Reading a Three-Helix Minibinder Against a DUF2132 Domain Protein

The target is a DUF2132 domain-containing protein from Gammaproteobacteria, and the sequence shown may be only one domain of it. The binder is a 65-residue minibinder built from three helices.

Target sequence: MTAHISKDPLHGVTLEMQVNALVDRFGWVELGKLININCFKSDPSVKSSLKFLRRTPWARAEVEALYLDSLDDAAPVTPDDSAADPWANSRKNKS
Starting binder sequence: SPPPRAELRSALDNLRFLAENYVKYVRMGRGAEKLAATFRRRFDALARWLRENGVSTSRIERIVQ

A model of the two together, with the target as the first chain:
């Protein structure tokens, strides 16, 4: 074993590998429902998706987030109240 | 160095999408709680990125009203 164990699940995982894994797991139709990116909805392909994602940081982050979630069934979600919370007075959040 | 206006506009459209899906899956309840939490986390991260790039807090709050 290495003395330097990485816990980074993205280590060695290219953006292309993330997209392929998501498409294999969800298919293009369901993926387009989970991430609002036009290239997942209109004539989807891995090639066109990678072109857009490489130049669009927020979209790349969305793909990474979904990919990480797909790896971890029990992934902890920690809602953080440390910054201004736009949901604090939202009628949508109060039930 | 700041993102183009068109990128900020598309990010705001995505923020609204994340908010709508969060509400949708919260309302579903049964078996959708983990998915709802994923949309909320993505919303919070994108909202932070938008604030760092000059989008006002009040603009973001209007998305969830």
């Amino acid at each position: 074993m290495t003395a330097h164990i990485s816990k980074d699940p993205l280590h060695g995982v290219t953006l292309e590998m993330q997209v392929n894994a998501l498409v294999d797991r969800f298919g293009w139709v369901e993926l387009g429902k989970l991430i609002n990116i036009n290239c997942f909805k209109s004539d989807p392909s891995v090639k066109s998706s990678l072109k857009f994602l490489r130049r669009t940081p927020w979209a790349r982050a969305e793909v990474e987030a979904l990919y990480l979630d797909s790896l971890d069934d029990a992934a902890p979600v920690t809602p953080d109240d440390s910054a201004a919370d736009p949901w604090a007075n939202s009628r949508k959040n109060k039930s | 160095s700041p993102p183009p206006r068109a990128e900020l506009r598309s990010a705001l459209d995505n923020l609204r999408f994340l908010a709508e899906n969060y509400v949708k899956y919260v309302r579903m309840g049964r078996g959708a709680e983990k998915l709802a939490a994923t949309f909320r986390r993505r919303f919070d991260a994108l909202a932070r990125w938008l604030r760092e790039n000059g989008v006002s807090t009040s603009r973001i709050e209007r998305i969830v009203q």

The site on the target combines a greasy patch with charged neighbors. Trp58 offers a broad aromatic face beside the acidic Glu62. Leu34, Ile35 and Asn36 form a second contact area, and Asp69, Asp85, Pro86 and Trp87 make up a third. In the starting complex, binder helix 1 lays Glu7, Ala11 and Asn14 on Trp58 and Phe17 on the Leu34 to Asn36 stretch. Helix 2 supplies Thr38, Arg40 and Arg42, which pair with Asp69, Asp85 and Glu62. Helix 3 rests mainly on Pro86.

Both the structures and the verdicts below are computed: a prediction model's view of each interface, not a laboratory assay, decides how a mutant fares. Each mutant is compared with the running best, which at first is the starting design. Pause at each question and guess before reading on.

1. What happens when Phe17Val, in helix 1, is combined with Arg40Tyr, in helix 2? Prediction: computed binding goes down sharply, and the starting design remains the running best. Phe17 packs on target Leu34, Ile35 and Asn36, while Arg40 forms a salt bridge with Asp85 and lies against Trp87. The mutant has no reliable predicted placement, so its new contacts cannot be read. A likely reason is that valine offers less surface and tyrosine lacks arginine's charge, but the pair cannot be separated.

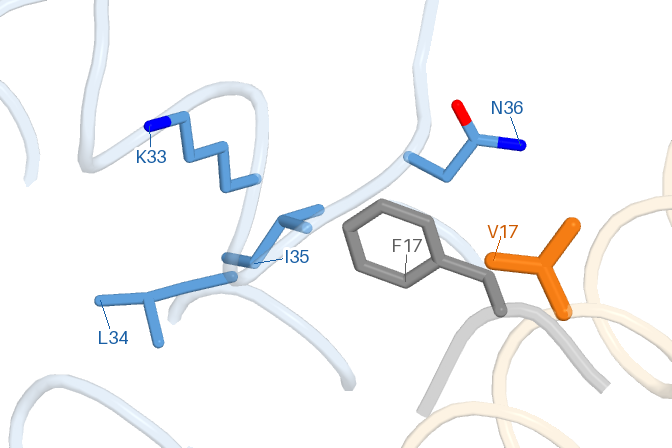
Close-up of Phe17Val with target Lys33, Leu34, Ile35 and Asn36; the old side chain is gray, the new one orange and the target's residues blue. Dashes in these pictures mark polar contacts in a single prediction; the text follows the consensus of the predictions, so the two can differ.

2. How does the design respond to Leu18Arg in helix 1 and Arg51Gln in helix 2? Prediction: the modelled interface deteriorates badly, and the running best is unchanged. Leu18 only grazes target Glu62, and Arg51 has no lasting contact with the target. The model finds no trustworthy pose for the mutant. The contacts do not explain so large a loss, particularly as an arginine near Glu62 would bring opposite charges together.

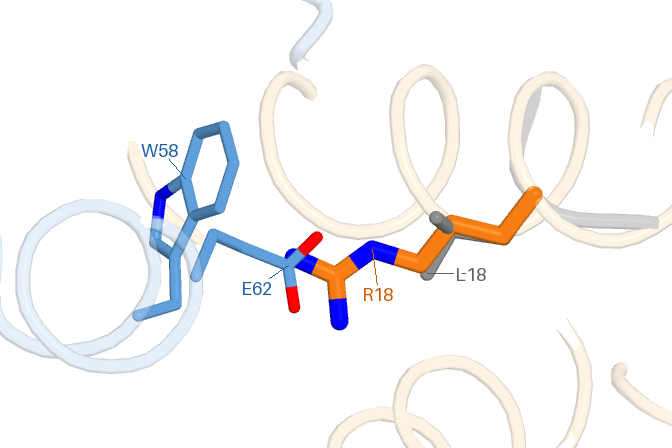
Close-up of Leu18Arg, laid onto the earlier design's pose, with target Trp58 and Glu62.

3. What if helix 1 takes two changes, Leu18Glu and Tyr22Thr? Prediction: this mutant is predicted to bind far worse, so the starting design stays in place. Leu18 lightly touches Glu62, and Tyr22 packs on target Trp87; neither replacement can be placed with confidence. Threonine has no aromatic ring to set against Trp87, which may contribute. Like charges near Glu62 could also matter, but Leu18Arg appears in a failing mutant too, so charge alone cannot account for position 18.

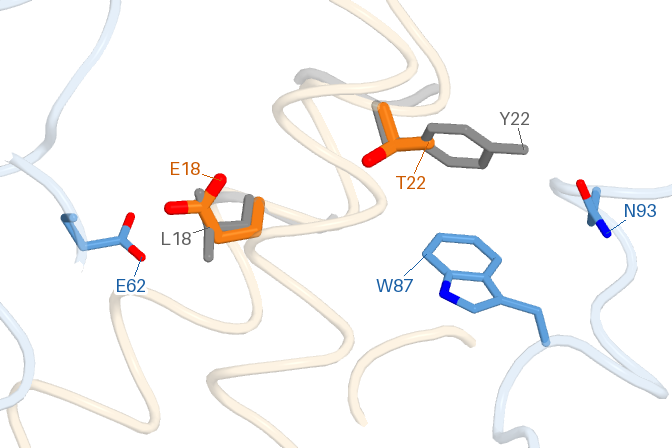
Close-up of Tyr22Thr and Leu18Glu, laid onto the earlier design's pose, with target Glu62, Trp87 and Asn93.

4. Does the binder gain or lose from Asn14Phe in helix 1 with Lys34Glu at helix 2? Prediction: the pair is expected to reduce affinity greatly, and the running best does not move. Asn14 does two jobs, packing on target Trp58 and hydrogen bonding to Glu62. Lys34 makes slight contact with Asp73 and Ala74. No dependable pose emerges for the mutant. Phenylalanine's side chain cannot hydrogen bond, and glutamate would sit near the acidic Asp73; either could plausibly hurt.

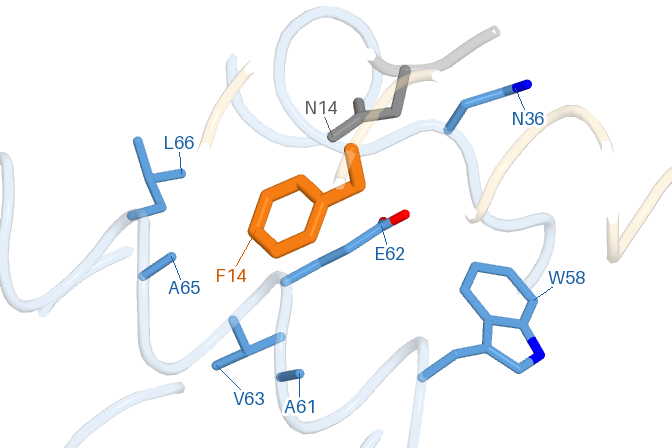
Close-up of Asn14Phe with target Asn36, Trp58, Ala61, Glu62, Val63, Ala65 and Leu66.

5. What do Phe17Trp, in helix 1, and Ala45Met, in helix 2, do together? Prediction: computed binding goes up by a large margin, and this mutant becomes the running best. Trp17 keeps the packing on target Leu34, Ile35 and Asn36 and adds Lys33. Position 45, idle as alanine, now packs on Ala65 as methionine. The whole pose shifts as well. Larger nonpolar surfaces probably help at both places, though the shares of the two changes are unknown.

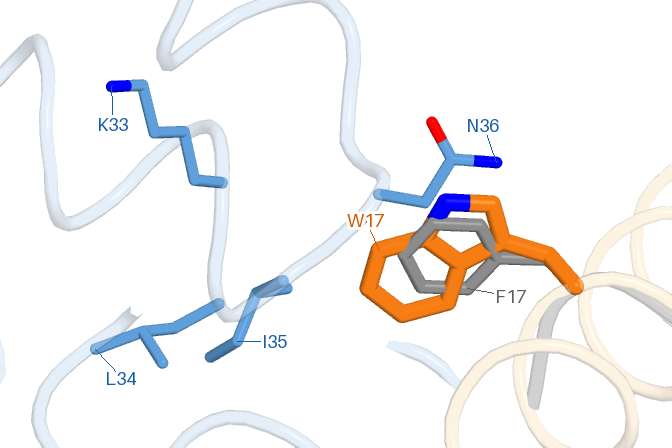
Close-up of Phe17Trp, with the old binder laid onto the new pose, and target Lys33, Leu34, Ile35 and Asn36.

6. With Trp17 and Met45 now in place, what follows from Asn14Trp and Glu20Leu, both in helix 1? Prediction: the modelled interface suffers a severe loss, and the running best holds. Asn14 still packs on target Trp58 and hydrogen bonds to Glu62, whereas Glu20 has no steady partner. The mutant's pose is too uncertain to show what replaces those contacts. Tryptophan is much bulkier than asparagine and may not fit, but Glu20Leu could share the blame.

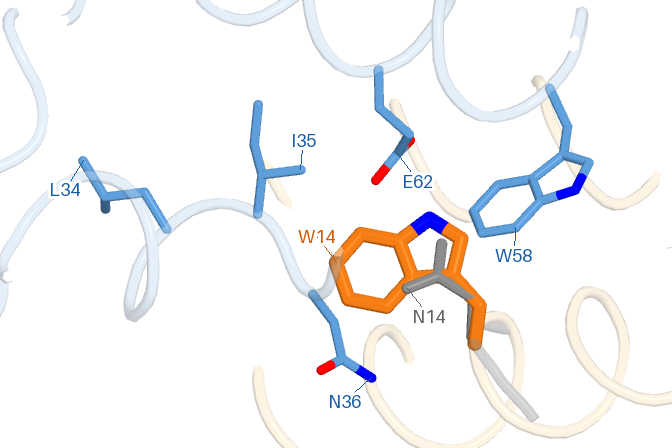
Close-up of Asn14Trp, laid onto the earlier design's pose, with target Leu34, Ile35, Asn36, Trp58 and Glu62.

7. How do Glu7Tyr and Arg27Met, at opposite ends of helix 1, fare? Prediction: computed binding stays about level, so the running best is kept. Glu7 touches target Arg55 through Trp58 only lightly; Tyr7 hydrogen bonds to the backbone of Arg55 and packs on Pro57. Arg27 gives up a faint contact with Ser90. The pose moves, Ser10 gains a hydrogen bond to Trp58, and binder Trp49 loses its packing there. These gains and losses may simply offset one another.

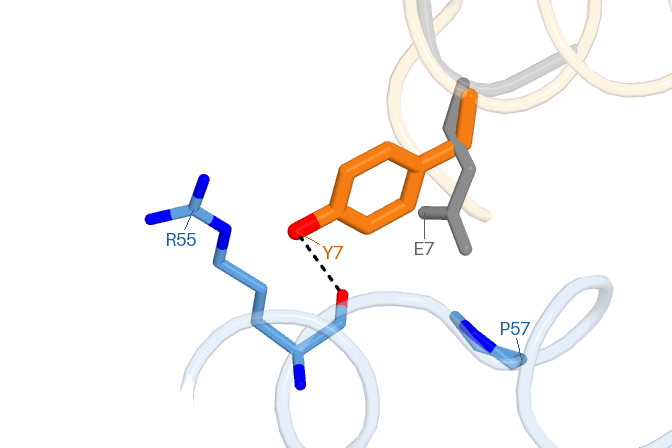
Close-up of Glu7Tyr, with the old binder laid onto the new pose, and target Arg55 and Pro57.

8. What becomes of the complex with Trp17Lys in helix 1 and Arg41Phe in helix 2? Prediction: the mutant is predicted to bind much worse, and the running best survives. Trp17 covers target Lys33, Leu34, Ile35 and Asn36, and Arg41 holds a salt bridge with Asp69. No firm pose is predicted afterwards. Lysine has no aromatic surface and phenylalanine no charge, so each change plausibly removes what its position supplied.

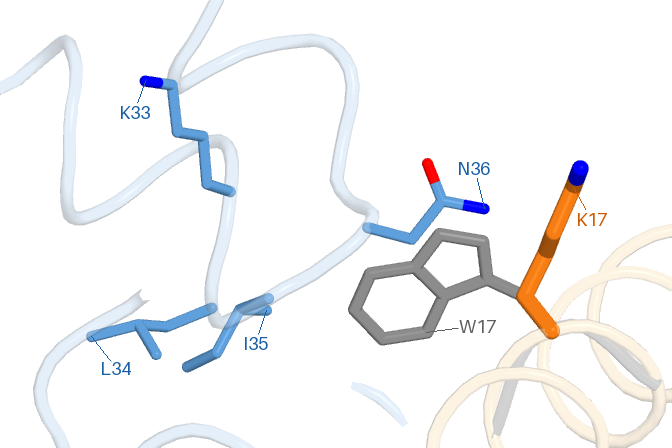
Close-up of Trp17Lys, laid onto the earlier design's pose, with target Lys33, Leu34, Ile35 and Asn36.

9. What comes of Arg27Lys, late in helix 1, alongside Met45Ile in helix 2? Prediction: the pair is expected to enhance affinity strongly, and it becomes the new running best. Locally this looks odd: Lys27 loses a faint touch on target Ser90, and Ile45 meets Ala65 more lightly than Met45 did. Yet the pose shifts, and the side chain of Arg41 gains a hydrogen bond to the backbone of Ala65. That bond may help, but the contacts do not fully explain the gain.

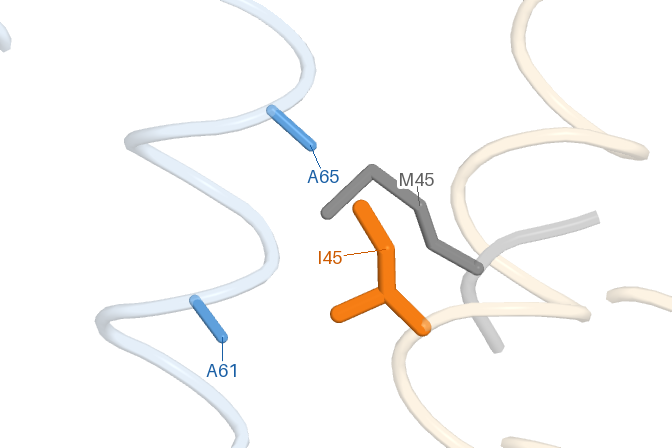
Close-up of Met45Ile with target Ala61 and Ala65.

10. Starting from Trp17, Lys27 and Ile45, what do Trp17Ser and Lys27Arg bring? Prediction: computed binding drops heavily, and the running best remains. Ser17 keeps only target Asn36, by packing and a hydrogen bond. Arg27 now packs on Ala83, Ala84 and Pro86, and Glu7, Asn14 and Asn21 all gain hydrogen bonds in a shifted pose. Leu18 loses its packing on Glu62, and Arg41 its bond to Ala65. The new polar contacts apparently cannot repay the lost aromatic surface.

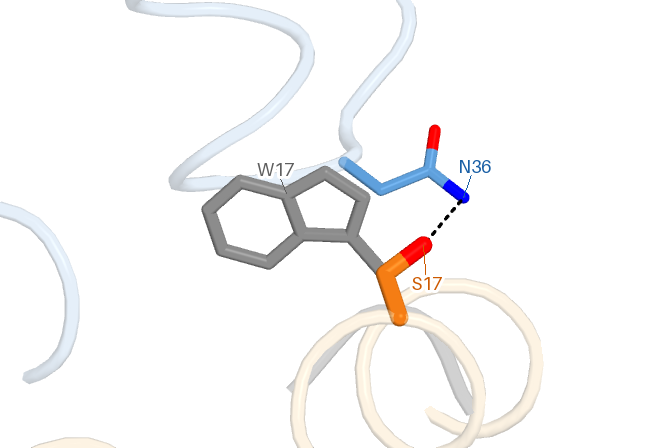
Close-up of Trp17Ser, with the old binder laid onto the new pose, and target Asn36.

11. Can two like-for-like swaps in helix 1, Lys24Arg and Lys27Arg, matter? Prediction: yes, the mutant is predicted to bind worse, a plain loss rather than a drastic one, and the running best stands. Neither position has a steady target contact before or after, and positive charge is kept at both. What does change is the pose, in which Arg41 loses its hydrogen bond to the backbone of target Ala65. That loss may be part of the cause.

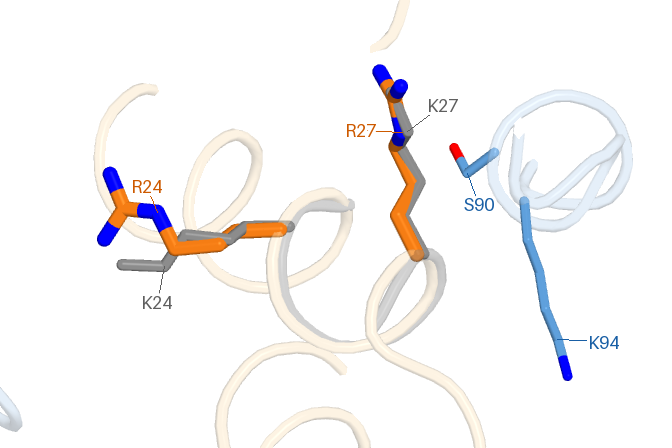
Close-up of Lys27Arg and Lys24Arg, with the old binder laid onto the new pose, and target Ser90 and Lys94.

12. What does Leu35Glu, in helix 2, do in the company of Lys27Arg? Prediction: the modelled interface deteriorates greatly, leaving the running best as it is. Leu35 packs on target Pro86, but Glu35 keeps no steady contact. Position 27 is without one either way. The pose shifts, and Arg41 again loses its bond to Ala65. A charged side chain is probably a poor substitute for a nonpolar one against proline.

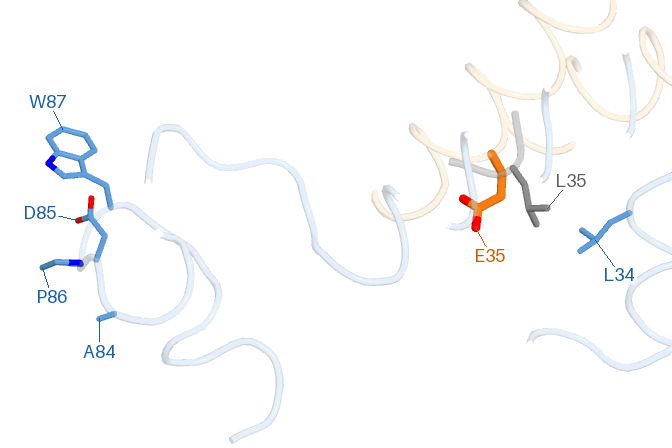
Close-up of Leu35Glu with target Leu34, Ala84, Asp85, Pro86 and Trp87.

13. And if Leu35Glu is paired instead with Ile45Met, also in helix 2? Prediction: the change is again expected to reduce affinity by a wide margin, and the running best is retained. The packing of Leu35 on target Pro86 disappears, Met45 loses even the light touch on Ala65, and Arg41 drops its hydrogen bond there. Leu35Glu has now failed with two partners, which fits a need for a nonpolar side chain, though no mutant tests it alone.

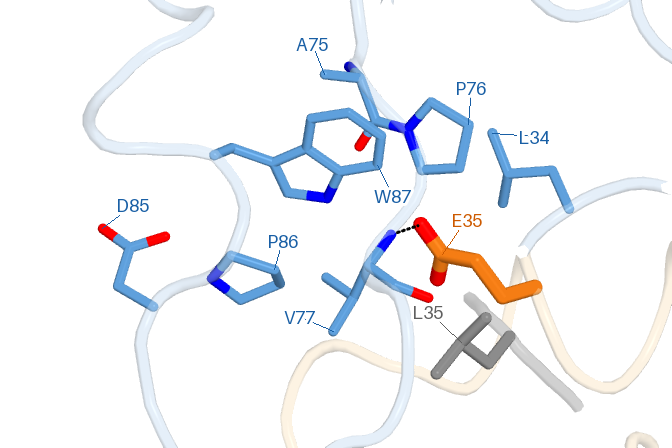
Close-up of Leu35Glu with target Leu34, Ala75, Pro76, Val77, Asp85, Pro86 and Trp87.

14. What is the effect of Asp13Arg in helix 1 with Thr38Ala in helix 2? Prediction: binding is predicted to weaken severely, and the running best carries on. Thr38 hydrogen bonds to target Asp69, whereas Ala38 only brushes it; position 13 has no steady contact in either case. In the shifted pose, Ala19 packs on Trp87 and Tyr22 bonds to Asn93, but Arg16 comes close to the like-charged Lys92 and Arg41 loses Ala65. Alanine's inability to hydrogen bond through its side chain is one probable factor.

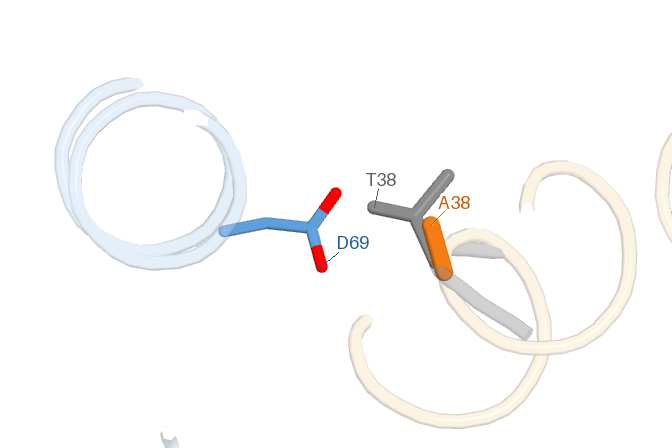
Close-up of Thr38Ala, with the old binder laid onto the new pose, and target Asp69.

15. How does Trp17Ser behave when its partner is Ile45Met? Prediction: computed binding goes down sharply, and the running best is unaltered. Trp17 packs on target Lys33, Leu34, Ile35 and Asn36, and Ile45 lightly touches Ala65. This time the model offers no credible pose to compare. Serine's small, polar side chain probably cannot cover what tryptophan covers, in line with the other mutant carrying Trp17Ser.

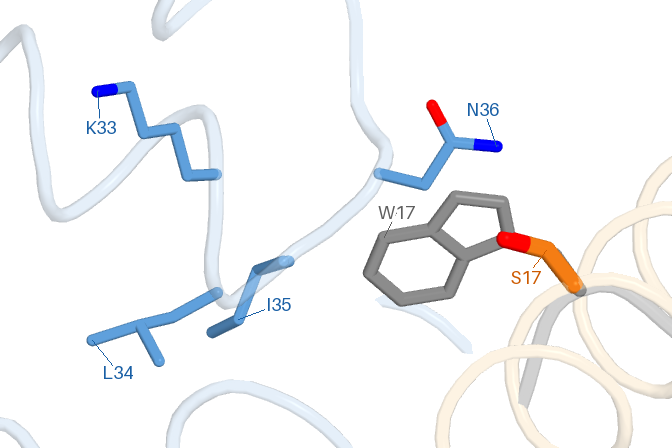
Close-up of Trp17Ser, laid onto the earlier design's pose, with target Lys33, Leu34, Ile35 and Asn36.

16. What if helix 2 receives two histidines, Lys34His and Arg41His? Prediction: the mutant is predicted to bind worse, by a clear but not extreme amount, so the running best persists. His34 looks busier than Lys34, with hydrogen bonds to target Asp69 and Trp87 and packing on Trp87. His41, however, merely brushes Ala65, giving up both the backbone hydrogen bond there and the salt bridge with Asp69. Losing arginine's dependable charge may outweigh the gains at 34.

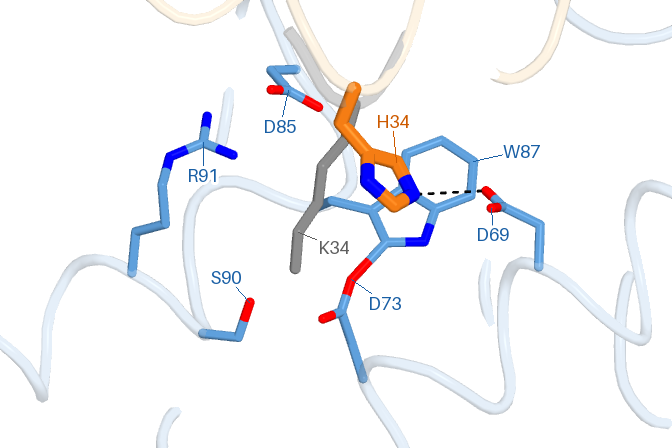
Close-up of Lys34His with target Asp69, Asp73, Asp85, Trp87, Ser90 and Arg91.

17. Do longer polar side chains help, with Ser10Glu in helix 1 and Thr38Gln in helix 2? Prediction: the modelled interface deteriorates, plainly though not drastically, and the running best stays. Glu10 packs on target Trp58, which Ser10 barely reached, but Gln38 packs on Asp69 without the hydrogen bond Thr38 made. The pose shifts: Ala19, Tyr22 and Val23 gain contacts around Trp87 and Asn93, while Leu46 leaves Trp58 and Arg41 loses Ala65. Polarity alone seems insufficient at 38; size may matter too.

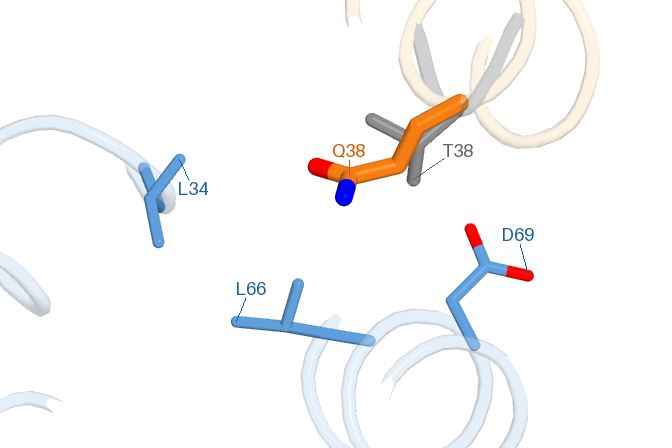
Close-up of Thr38Gln, with the old binder laid onto the new pose, and target Leu34, Leu66 and Asp69.

18. What do Asn14Gly, in helix 1, and Arg42Gln, in helix 2, do to the complex? Prediction: affinity is expected to fall steeply, and the running best is not displaced. Asn14 packs on target Trp58 and bonds to Glu62. Arg42 bonds to the backbone of target Leu34, packs on Glu62 and Ala65, and forms a salt bridge with Glu62. The mutant has no settled pose. Glycine has no side chain to offer and glutamine no charge, so support around Glu62 probably suffers from both.

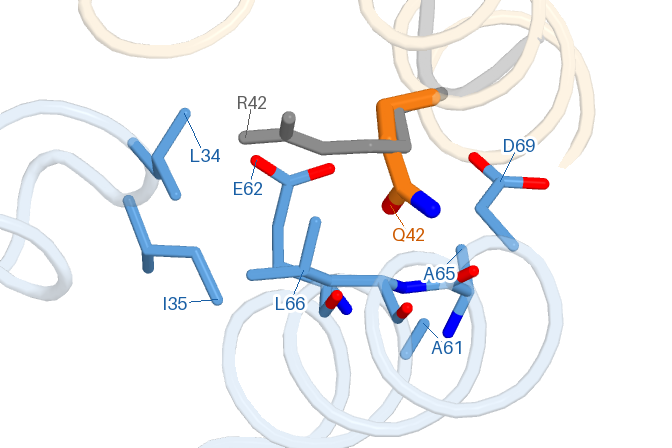
Close-up of Arg42Gln, laid onto the earlier design's pose, with target Leu34, Ile35, Ala61, Glu62, Ala65, Leu66 and Asp69.

19. What happens when helix 2 turns greasier through Lys34Leu and Arg41Ile? Prediction: the mutant is predicted to bind far worse, and the running best is untouched. The leucine at binder position 34 makes only slight contact with target Asp69, Pro76 and Val77. Ile41 touches nothing steadily, so the salt bridge with Asp69 and the bond to Ala65 both go, and Thr38 loses Asp69 as the pose shifts. An uncharged side chain at 41 probably cannot serve this acidic spot.

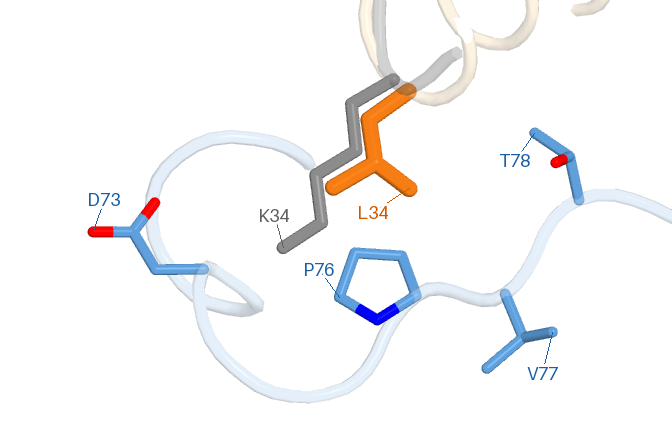
Close-up of Lys34Leu, with the old binder laid onto the new pose, and target Asp73, Pro76, Val77 and Thr78.

The best design overall is the mutant from paragraph 9. It differs from the start by Phe17Trp, Arg27Lys and Ala45Ile, and its computed binding is far better than the starting design's.

Final binder sequence: SPPPRAELRSALDNLRWLAENYVKYVKMGRGAEKLAATFRRRFDILARWLRENGVSTSRIERIVQ

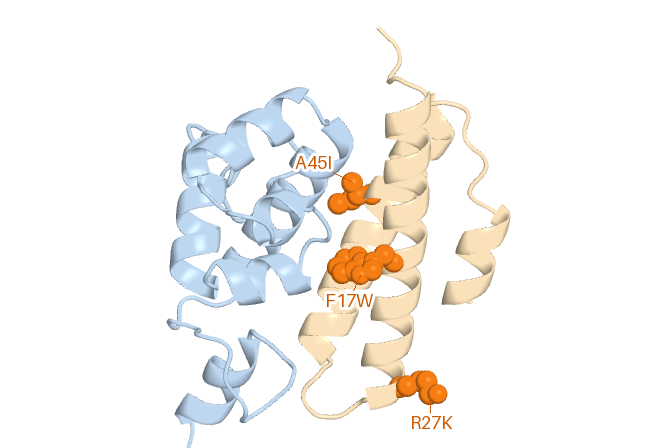
The whole final complex, target pale blue and binder pale orange, with the side chains that differ from the start shown as orange spheres.

What does this target want from a binder? The predictions favor a broad aromatic side chain at position 17, against target Lys33 to Asn36: tryptophan arrives in a much improved mutant, while valine, lysine and serine all sit in much weaker ones. They favor asparagine at 14, where Trp58 and Glu62 meet, since phenylalanine, tryptophan and glycine all accompany large losses.

In helix 2, they favor arginine at 41 and 42, facing Asp69 and Glu62, threonine at 38 for its hydrogen bond to Asp69, and a nonpolar leucine at 35 against Pro86. Leucine at 18 also looks worth keeping, although the contacts do not say why. Around Trp58, the final model also relies on Glu7, Ala11, Leu46 and Trp49; of these only Glu7 is varied, and tyrosine there makes little difference.

Some lessons stay open. Isoleucine at 45 and lysine at 27 belong to the best design, but their contacts are slight or absent, and they arrive together. Every mutant here carries two changes, so no position is proven on its own. What the predictions advise against is shrinking or charging position 17, removing positive charge at 41 or 42, placing a negative charge at 35, and trusting a few new hydrogen bonds to make up for a lost aromatic surface.